Scientist: The target is an esterase from Desulfovibrionaceae, possibly one domain of it: MKNIFLNIHGFGSSGSNSKAAALTCAFPDHKLISPDLPANPQESLSILDAIIKDTDNRPLIMQGSSMGGLYALVMHIRHNIPALLINPALTPATLVGNRLGEVYEFSNGDQIVISDEHVAQFAEVEKEIASGIAGNHIARNKVMALIGEQDELLDQEIMKGILRKAGAEIISYDTDHRFTGFDEVVASDRKVRHFLLMNQD

The starting design is an 81-residue minibinder: MIPVKLRVKFFPDGSMKAIATADDGRIYQIELADGKLTLADKDGNVLDVIPAEPDPDDLMHPFHMARTILQNYLRRERGRQ

Predicted starting complex, target first:
Amino acid sequence: MKNIFLNIHGFGSSGSNSKAAALTCAFPDHKLISPDLPANPQESLSILDAIIKDTDNRPLIMQGSSMGGLYALVMHIRHNIPALLINPALTPATLVGNRLGEVYEFSNGDQIVISDEHVAQFAEVEKEIASGIAGNHIARNKVMALIGEQDELLDQEIMKGILRKAGAEIISYDTDHRFTGFDEVVASDRKVRHFLLMNQD
Amino acid sequence: MIPVKLRVKFFPDGSMKAIATADDGRIYQIELADGKLTLADKDGNVLDVIPAEPDPDDLMHPFHMARTILQNYLRRERGRQ
Repeated sequence: MKNIFLNIHGFGSSGSNSKAAALTCAFPDHKLISPDLPANPQESLSILDAIIKDTDNRPLIMQGSSMGGLYALVMHIRHNIPALLINPALTPATLVGNRLGEVYEFSNGDQIVISDEHVAQFAEVEKEIASGIAGNHIARNKVMALIGEQDELLDQEIMKGILRKAGAEIISYDTDHRFTGFDEVVASDRKVRHFLLMNQD
Repeated sequence: MIPVKLRVKFFPDGSMKAIATADDGRIYQIELADGKLTLADKDGNVLDVIPAEPDPDDLMHPFHMARTILQNYLRRERGRQ
């Protein structure tokens, strides 16, 4: 039975994003689940928990970009599902906290004002990851991280430090935060393709 | 880091417009469109332009670029004085 891909989008994005499209293009015979996730991280994690529980032991591989990489790592800790992390945003409380009081208006007209509550919500996610690392809840060979060395948003050395503590395999690319060239990586990078096609049976 | 505060609007094509307030109360305009990020003063006079592409997969990314172009400009301006 072929793996089912679970794509997890970044902040303000959707399940119909470029990383989902890259998987569909590279693996047209695989089922893709790519949900729309809300801004609240605990709601997003609950949605992902439900999806994983509904897969009923079918092989599942997660892919998560930036904030979606954060969520994929949490889901790996909870469910032991392999996770491909793309420029993962593993210190989100700081990232969001640097934006207190700022306003985001999305293309659909929805608006978010960044608040201390948002910071606290993301800090709880960071605590869960730290606890999972400390408790050795990360399976060997089941977490791979793709790091863009020219990432404008994230400090790559901080992210790599966390990923090394987690025991993740790290592959560096000469690319930016949005991971220009991801389509080519999923289409032809042997290590990445091997990871995405691993058999859980 | 020079404190700045942004209000941003995202469009369906991935472009972005922002209004930014510097710590001295001055207002700036920022636009991400046509492969570039443009910083302008409140009257629309262009102050800086850098190459930049939208990131529809993570909206924190273009927001960060907008903050950064303004912070860099302010650092240069205050360094001259």

Where do they meet?

Colleague: The binder's first strand pairs with target residues V103 to S107. A binder loop reaches target S18, K19 and S66, and the following helix lies against target F11, Y104 and E152. All the complexes are models, so every binding outcome is predicted rather than measured.

Scientist: Take the binder changes H61Y and R67K. H61 hydrogen-bonds to target E152 and touches H177, while R67 forms a salt bridge with target E102. What happens?

Colleague: Predicted binding is weaker than for the start, which remains the working design. Y61 keeps those contacts and reaches target R178; K67 keeps the bridge and bonds to the target's N98 backbone. These contacts don't explain the decline.

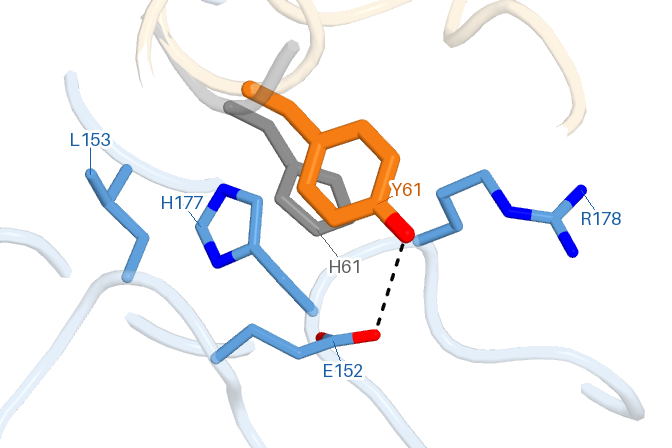
H61Y beside target E152, H177 and R178, with the old side chain gray, the new one orange and target residues blue. The close-ups each come from a single predicted structure, whose polar contacts are dashed; a bond that most other predictions lack is treated as absent in the text.

Scientist: What about H61K with F10T? F10 rests against target Y104 and makes backbone bonds to E105 and S107.

Colleague: That variant is expected to be a much weaker binder. The pose shifts, K61 has no stable partner, and T10 bonds to the target backbone but leaves Y104. Lost packing at either position may contribute.

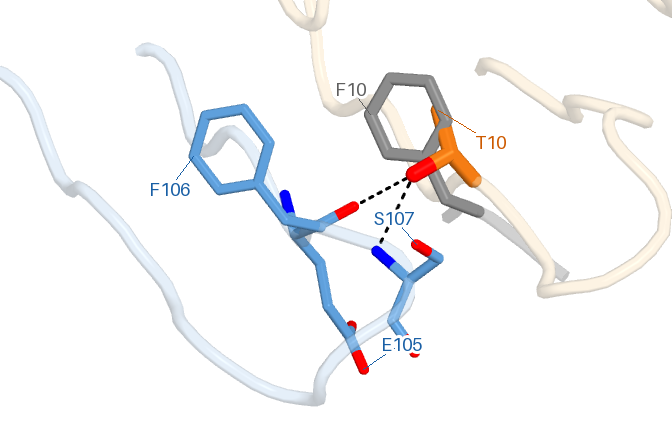
F10T near target E105, F106 and S107, with the old binder overlaid on the new pose.

Scientist: And H61Y with L6S? L6 bonds through its backbone to target E102 and V103.

Colleague: Predicted binding is weaker. S6 keeps only the V103 bond, and Y61 again reaches target R178. In both H61Y variants so far, binder D58 loses its packing against target H177, so tyrosine may disturb that neighborhood.

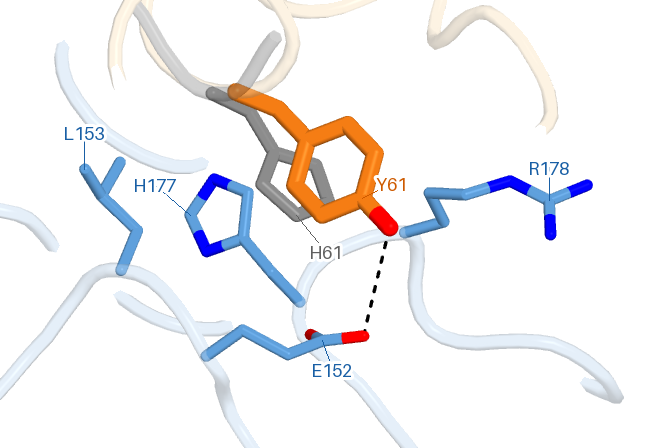
H61Y among target E152, L153, H177 and R178.

Scientist: Suppose L6K replaces that leucine, alongside F11H, where the binder's phenylalanine grazes target S107.

Colleague: Much weaker binding is predicted. K6 forms a salt bridge with target E102 but loses the backbone bonds, and H11 finds no lasting contact. The strand may sit less well, though neither change can be blamed alone.

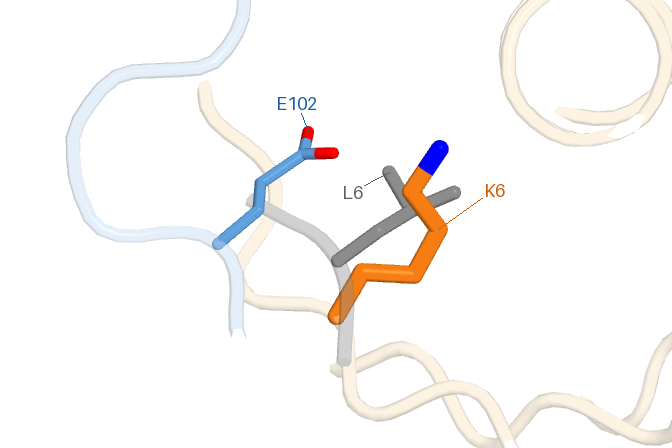
L6K beside target E102.

Scientist: How does P56T fare? The proline's backbone bonds to target S13.

Colleague: It is expected to be a stronger binder and becomes the working design. T56 keeps the same bond, while the binder's strand gains some contacts and loses others. Perhaps removing proline's ring lets the loop relax, but the local contacts offer no explanation.

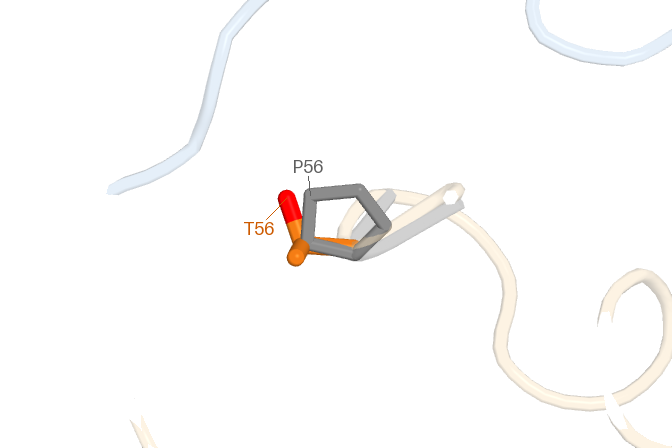
P56T, with no target residue close enough to draw.

Scientist: On that background, what about H61Y with H64L? H61 still meets target E152 and H177; H64 bonds to target R99 and the E152 backbone, and touches L153.

Colleague: Predicted binding is weaker. Y61 adds target R178 as before, and L64 lies against target E152 and L153 without hydrogen bonds. Either the bulkier ring or the lost polar bonds could be responsible.

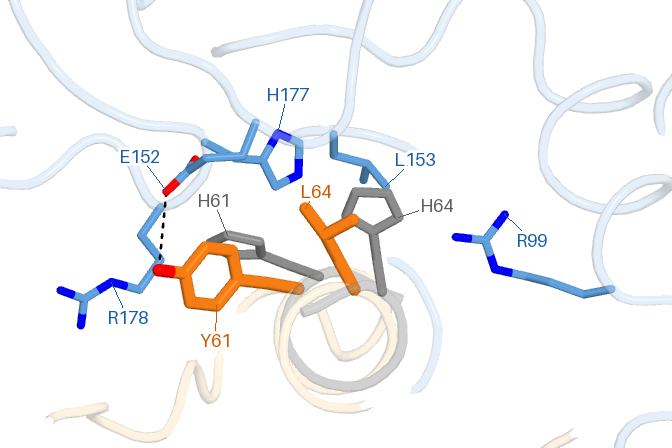
H61Y and H64L with target R99, E152, L153, H177 and R178.

Scientist: And H61Y with L59H? L59 makes a backbone bond to target F11 and nestles against G12, Y104 and F106.

Colleague: This is expected to be a much weaker binder. Y61 behaves as before. H59 keeps the backbone bond and adds a bond to target G12, but leaves Y104 and F106. A polar ring probably suits that aromatic surface less than leucine does.

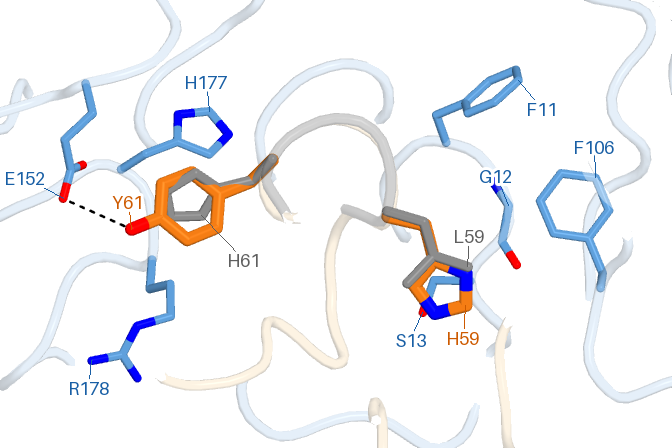
L59H and H61Y with target F11, G12, F106, E152 and H177.

Scientist: M60 sits against target F11, L95 and R99. What does M60P do?

Colleague: Predicted binding is much weaker. P60 only brushes target F11 and L153. Proline is probably too short to fill this largely hydrophobic pocket, and it also constrains the backbone.

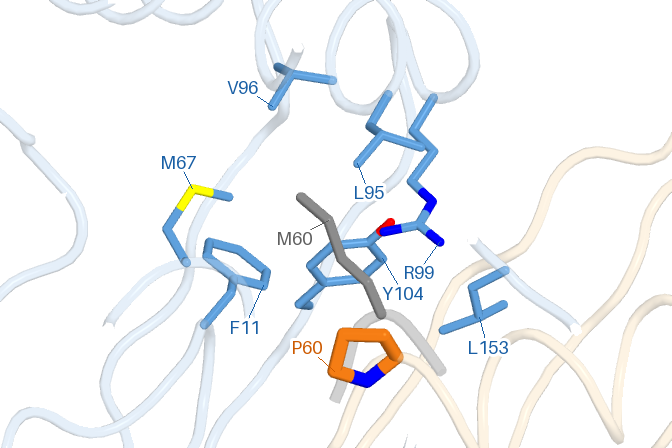
M60P amid target F11, L95, R99 and L153.

Scientist: Consider F10V with F63I. F10 now touches target Y104 and F106, and F63 touches target E102 and Y104.

Colleague: Predicted binding is stronger, so both join P56T in the working design. V10 keeps its backbone bonds and target F106, I63 keeps target Y104, and binder V8 gains contact with Y104. Smaller side chains may fit better together around that tyrosine, but the credit can't be divided.

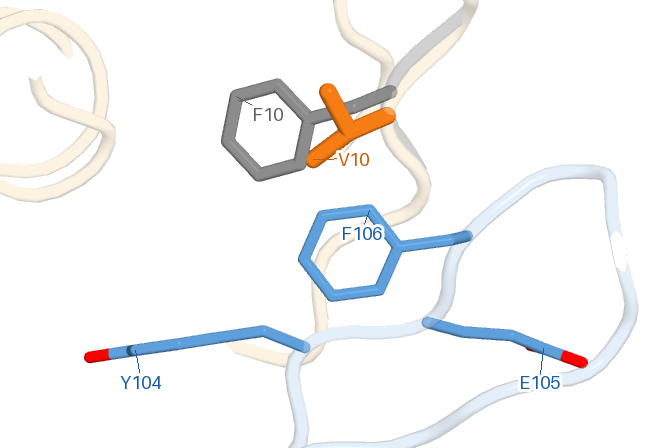
F10V beside target Y104, E105 and F106.

Scientist: What of L6E with E53R? L6's backbone bonds to target E102, and E53 just skims target R178.

Colleague: The variant is expected to be a much weaker binder, despite salt bridges from E6 to target R99 and from R53 to target D176. E6 also puts negative charge near target E102, which may outweigh those gains.

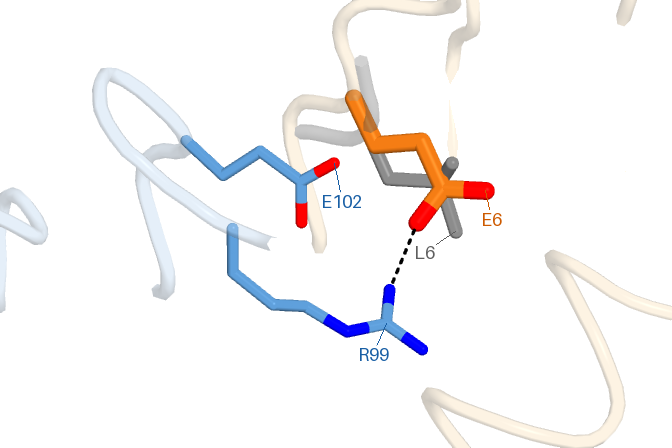
L6E with target R99 and E102.

Scientist: D58 hydrogen-bonds to target S66 and H177, and I63 leans on target Y104. How about D58T with I63K?

Colleague: Predicted binding is much weaker, and the complex has no reliable arrangement from which to read contacts. Threonine may fail to replace the carboxylate's bonds, or lysine may suit the aromatic surface poorly.

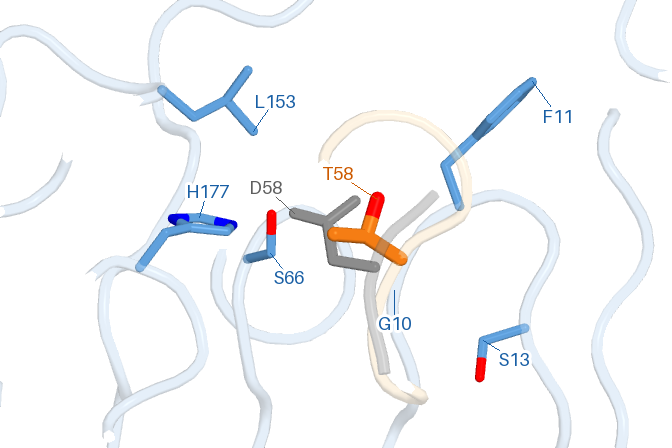
D58T with target G10, F11, S66 and H177.

Scientist: And D58L at that same aspartate, with R67V at the arginine that pairs with target E102?

Colleague: Again, a much weaker binder is expected, and its placement is uncertain. Leucine's side chain cannot hydrogen-bond to target S66 or H177. Losing D58 is the common suspect, though neither variant isolates it.

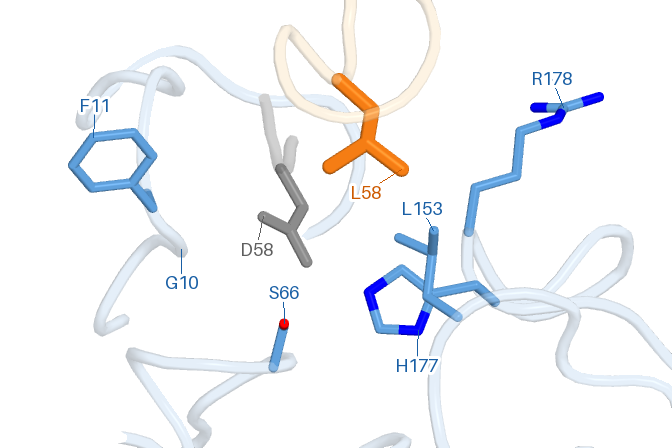
D58L with target S66, L153, H177 and R178.

Scientist: What about D57Y alone? D57 bonds to target G10 and S18, touches N17 and forms a salt bridge with K19.

Colleague: Predicted binding is weaker. Y57 keeps the G10 backbone bond, hydrogen-bonds to K19 and reaches target S65, R178 and F179. It loses the S18 bonds and the salt bridge, suggesting that wider contact doesn't replace a well-placed negative charge.

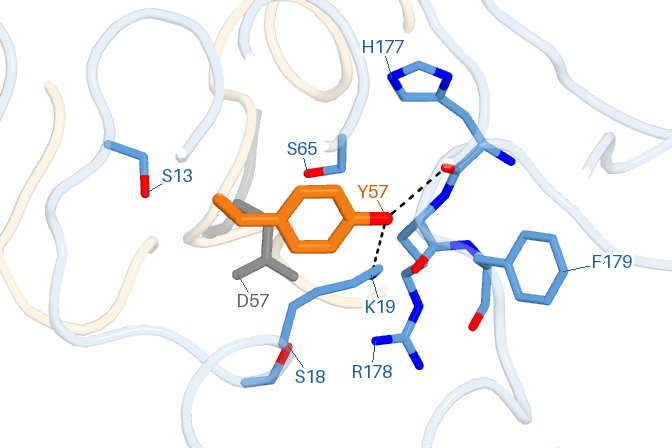
D57Y among target S18, K19, S65, R178 and F179.

Scientist: Suppose the change there is D57L, together with M60W, where methionine touches target F11 and R99.

Colleague: This is expected to be a much weaker binder. L57 also loses the S18 bonds and the K19 bridge, while W60 adds target M67, V96, Y104 and L153. The missing carboxylate is a likely cost, and tryptophan's own effect is unclear.

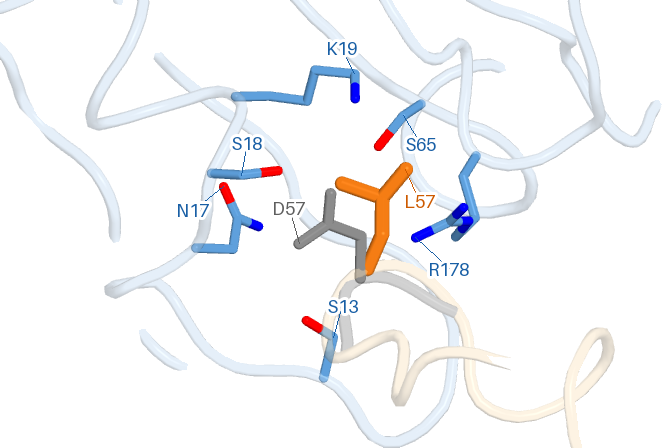
D57L near target S18, K19, S65 and R178.

Scientist: How about D57E with R67V, at the salt bridges to target K19 and E102?

Colleague: Predicted binding is about the same, and neither change is kept. E57 reproduces the aspartate's contacts, while V67 gives up its bridge and rests against target R99. Either acid seems to serve at 57. R67's bridge may be worth little because the positive R99 is so close.

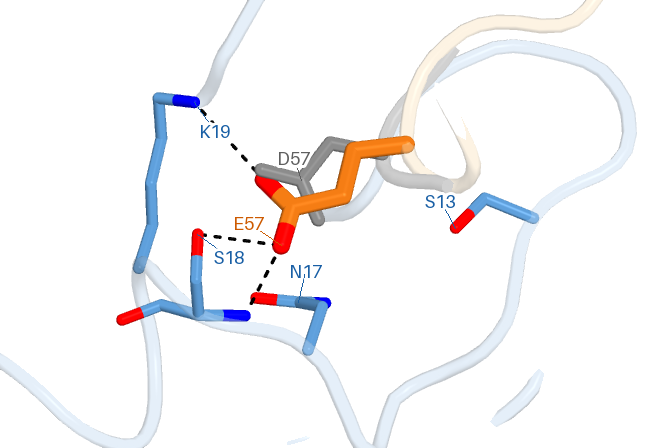
D57E beside target S13, N17, S18 and K19.

Scientist: What happens with V10F and R80L? V10 touches target F106 and bonds to the E105 and S107 backbones; R80 has no consistent target partner.

Colleague: A stronger binder is expected, and this becomes the working design. F10 keeps F106 and the E105 bond but not the S107 bond, L80 makes no stable contact, and binder L6 regains its pairing with target V103. The strand may sit better, but the contacts don't show which change helps.

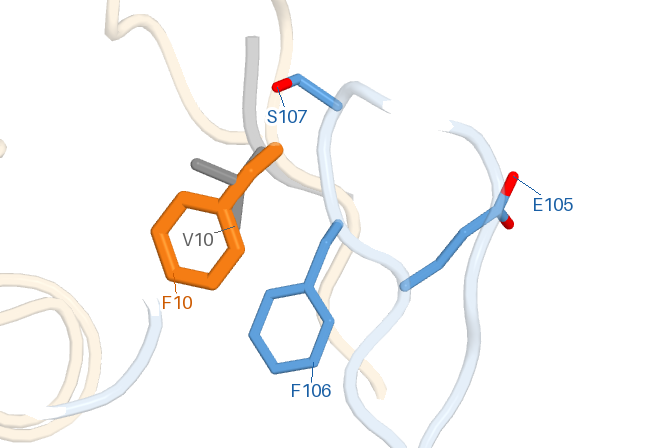
V10F with target E105, F106 and S107.

Scientist: And K5L with H61L? K5 bonds to the target's L100 backbone; H61 bonds to target E152 and touches H177.

Colleague: Predicted binding is essentially unchanged, so the working design stays. L5 lies against target G101 and E102, and L61 against target E152 and H177. Both hydrogen bonds disappear, hinting that fit matters more than polarity at 61.

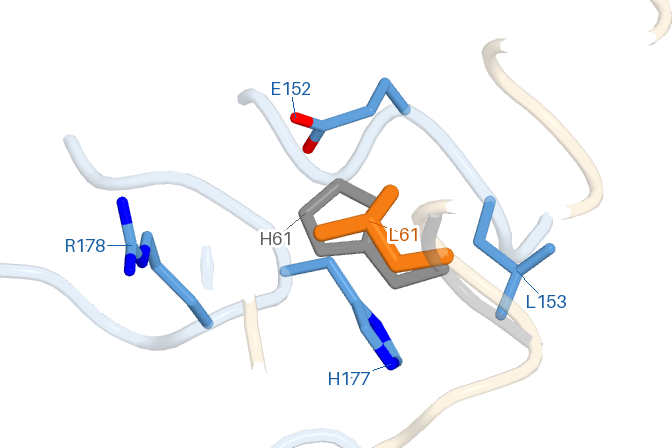
H61L among target E152, L153, H177 and R178.

Scientist: Which design is best overall?

Colleague: The one carrying P56T, F63I and R80L, with F10 restored. Its modeled interface is confident, and it is expected to be a much stronger binder than the start: MIPVKLRVKFFPDGSMKAIATADDGRIYQIELADGKLTLADKDGNVLDVIPAEPDTDDLMHPIHMARTILQNYLRRERGLQ

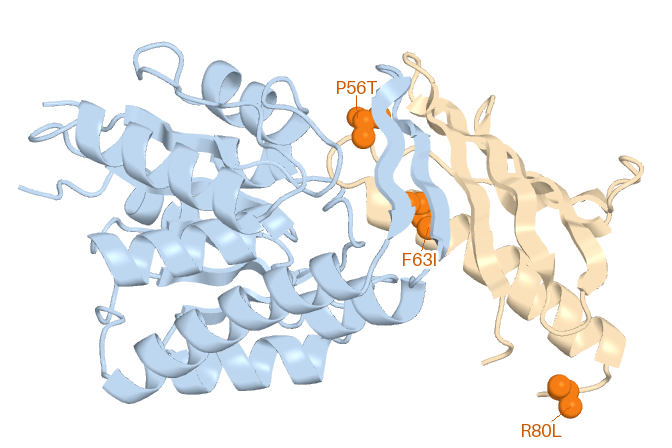
The whole final complex, with the target pale blue, the binder pale orange and side chains that differ from the start as orange spheres.

Scientist: So what does this target want from a binder?

Colleague: The predictions favor a strand paired with target V103 to E105, with leucine at binder position 6 and phenylalanine or valine at 10. In the loop, they favor threonine over proline at 56, an acid at 57 for target S18 and K19, and aspartate at 58 for target S66 and H177. In the helix, they favor hydrophobic L59, M60 and I63 against target F11, Y104 and F106, with histidine or leucine at 61.

They argue against proline at 60 and against removing the acid at 57. On the less certain evidence of paired changes, they also disfavor replacing D58, polar or charged residues at 6, 10, 59 and 63, and tyrosine or lysine at 61.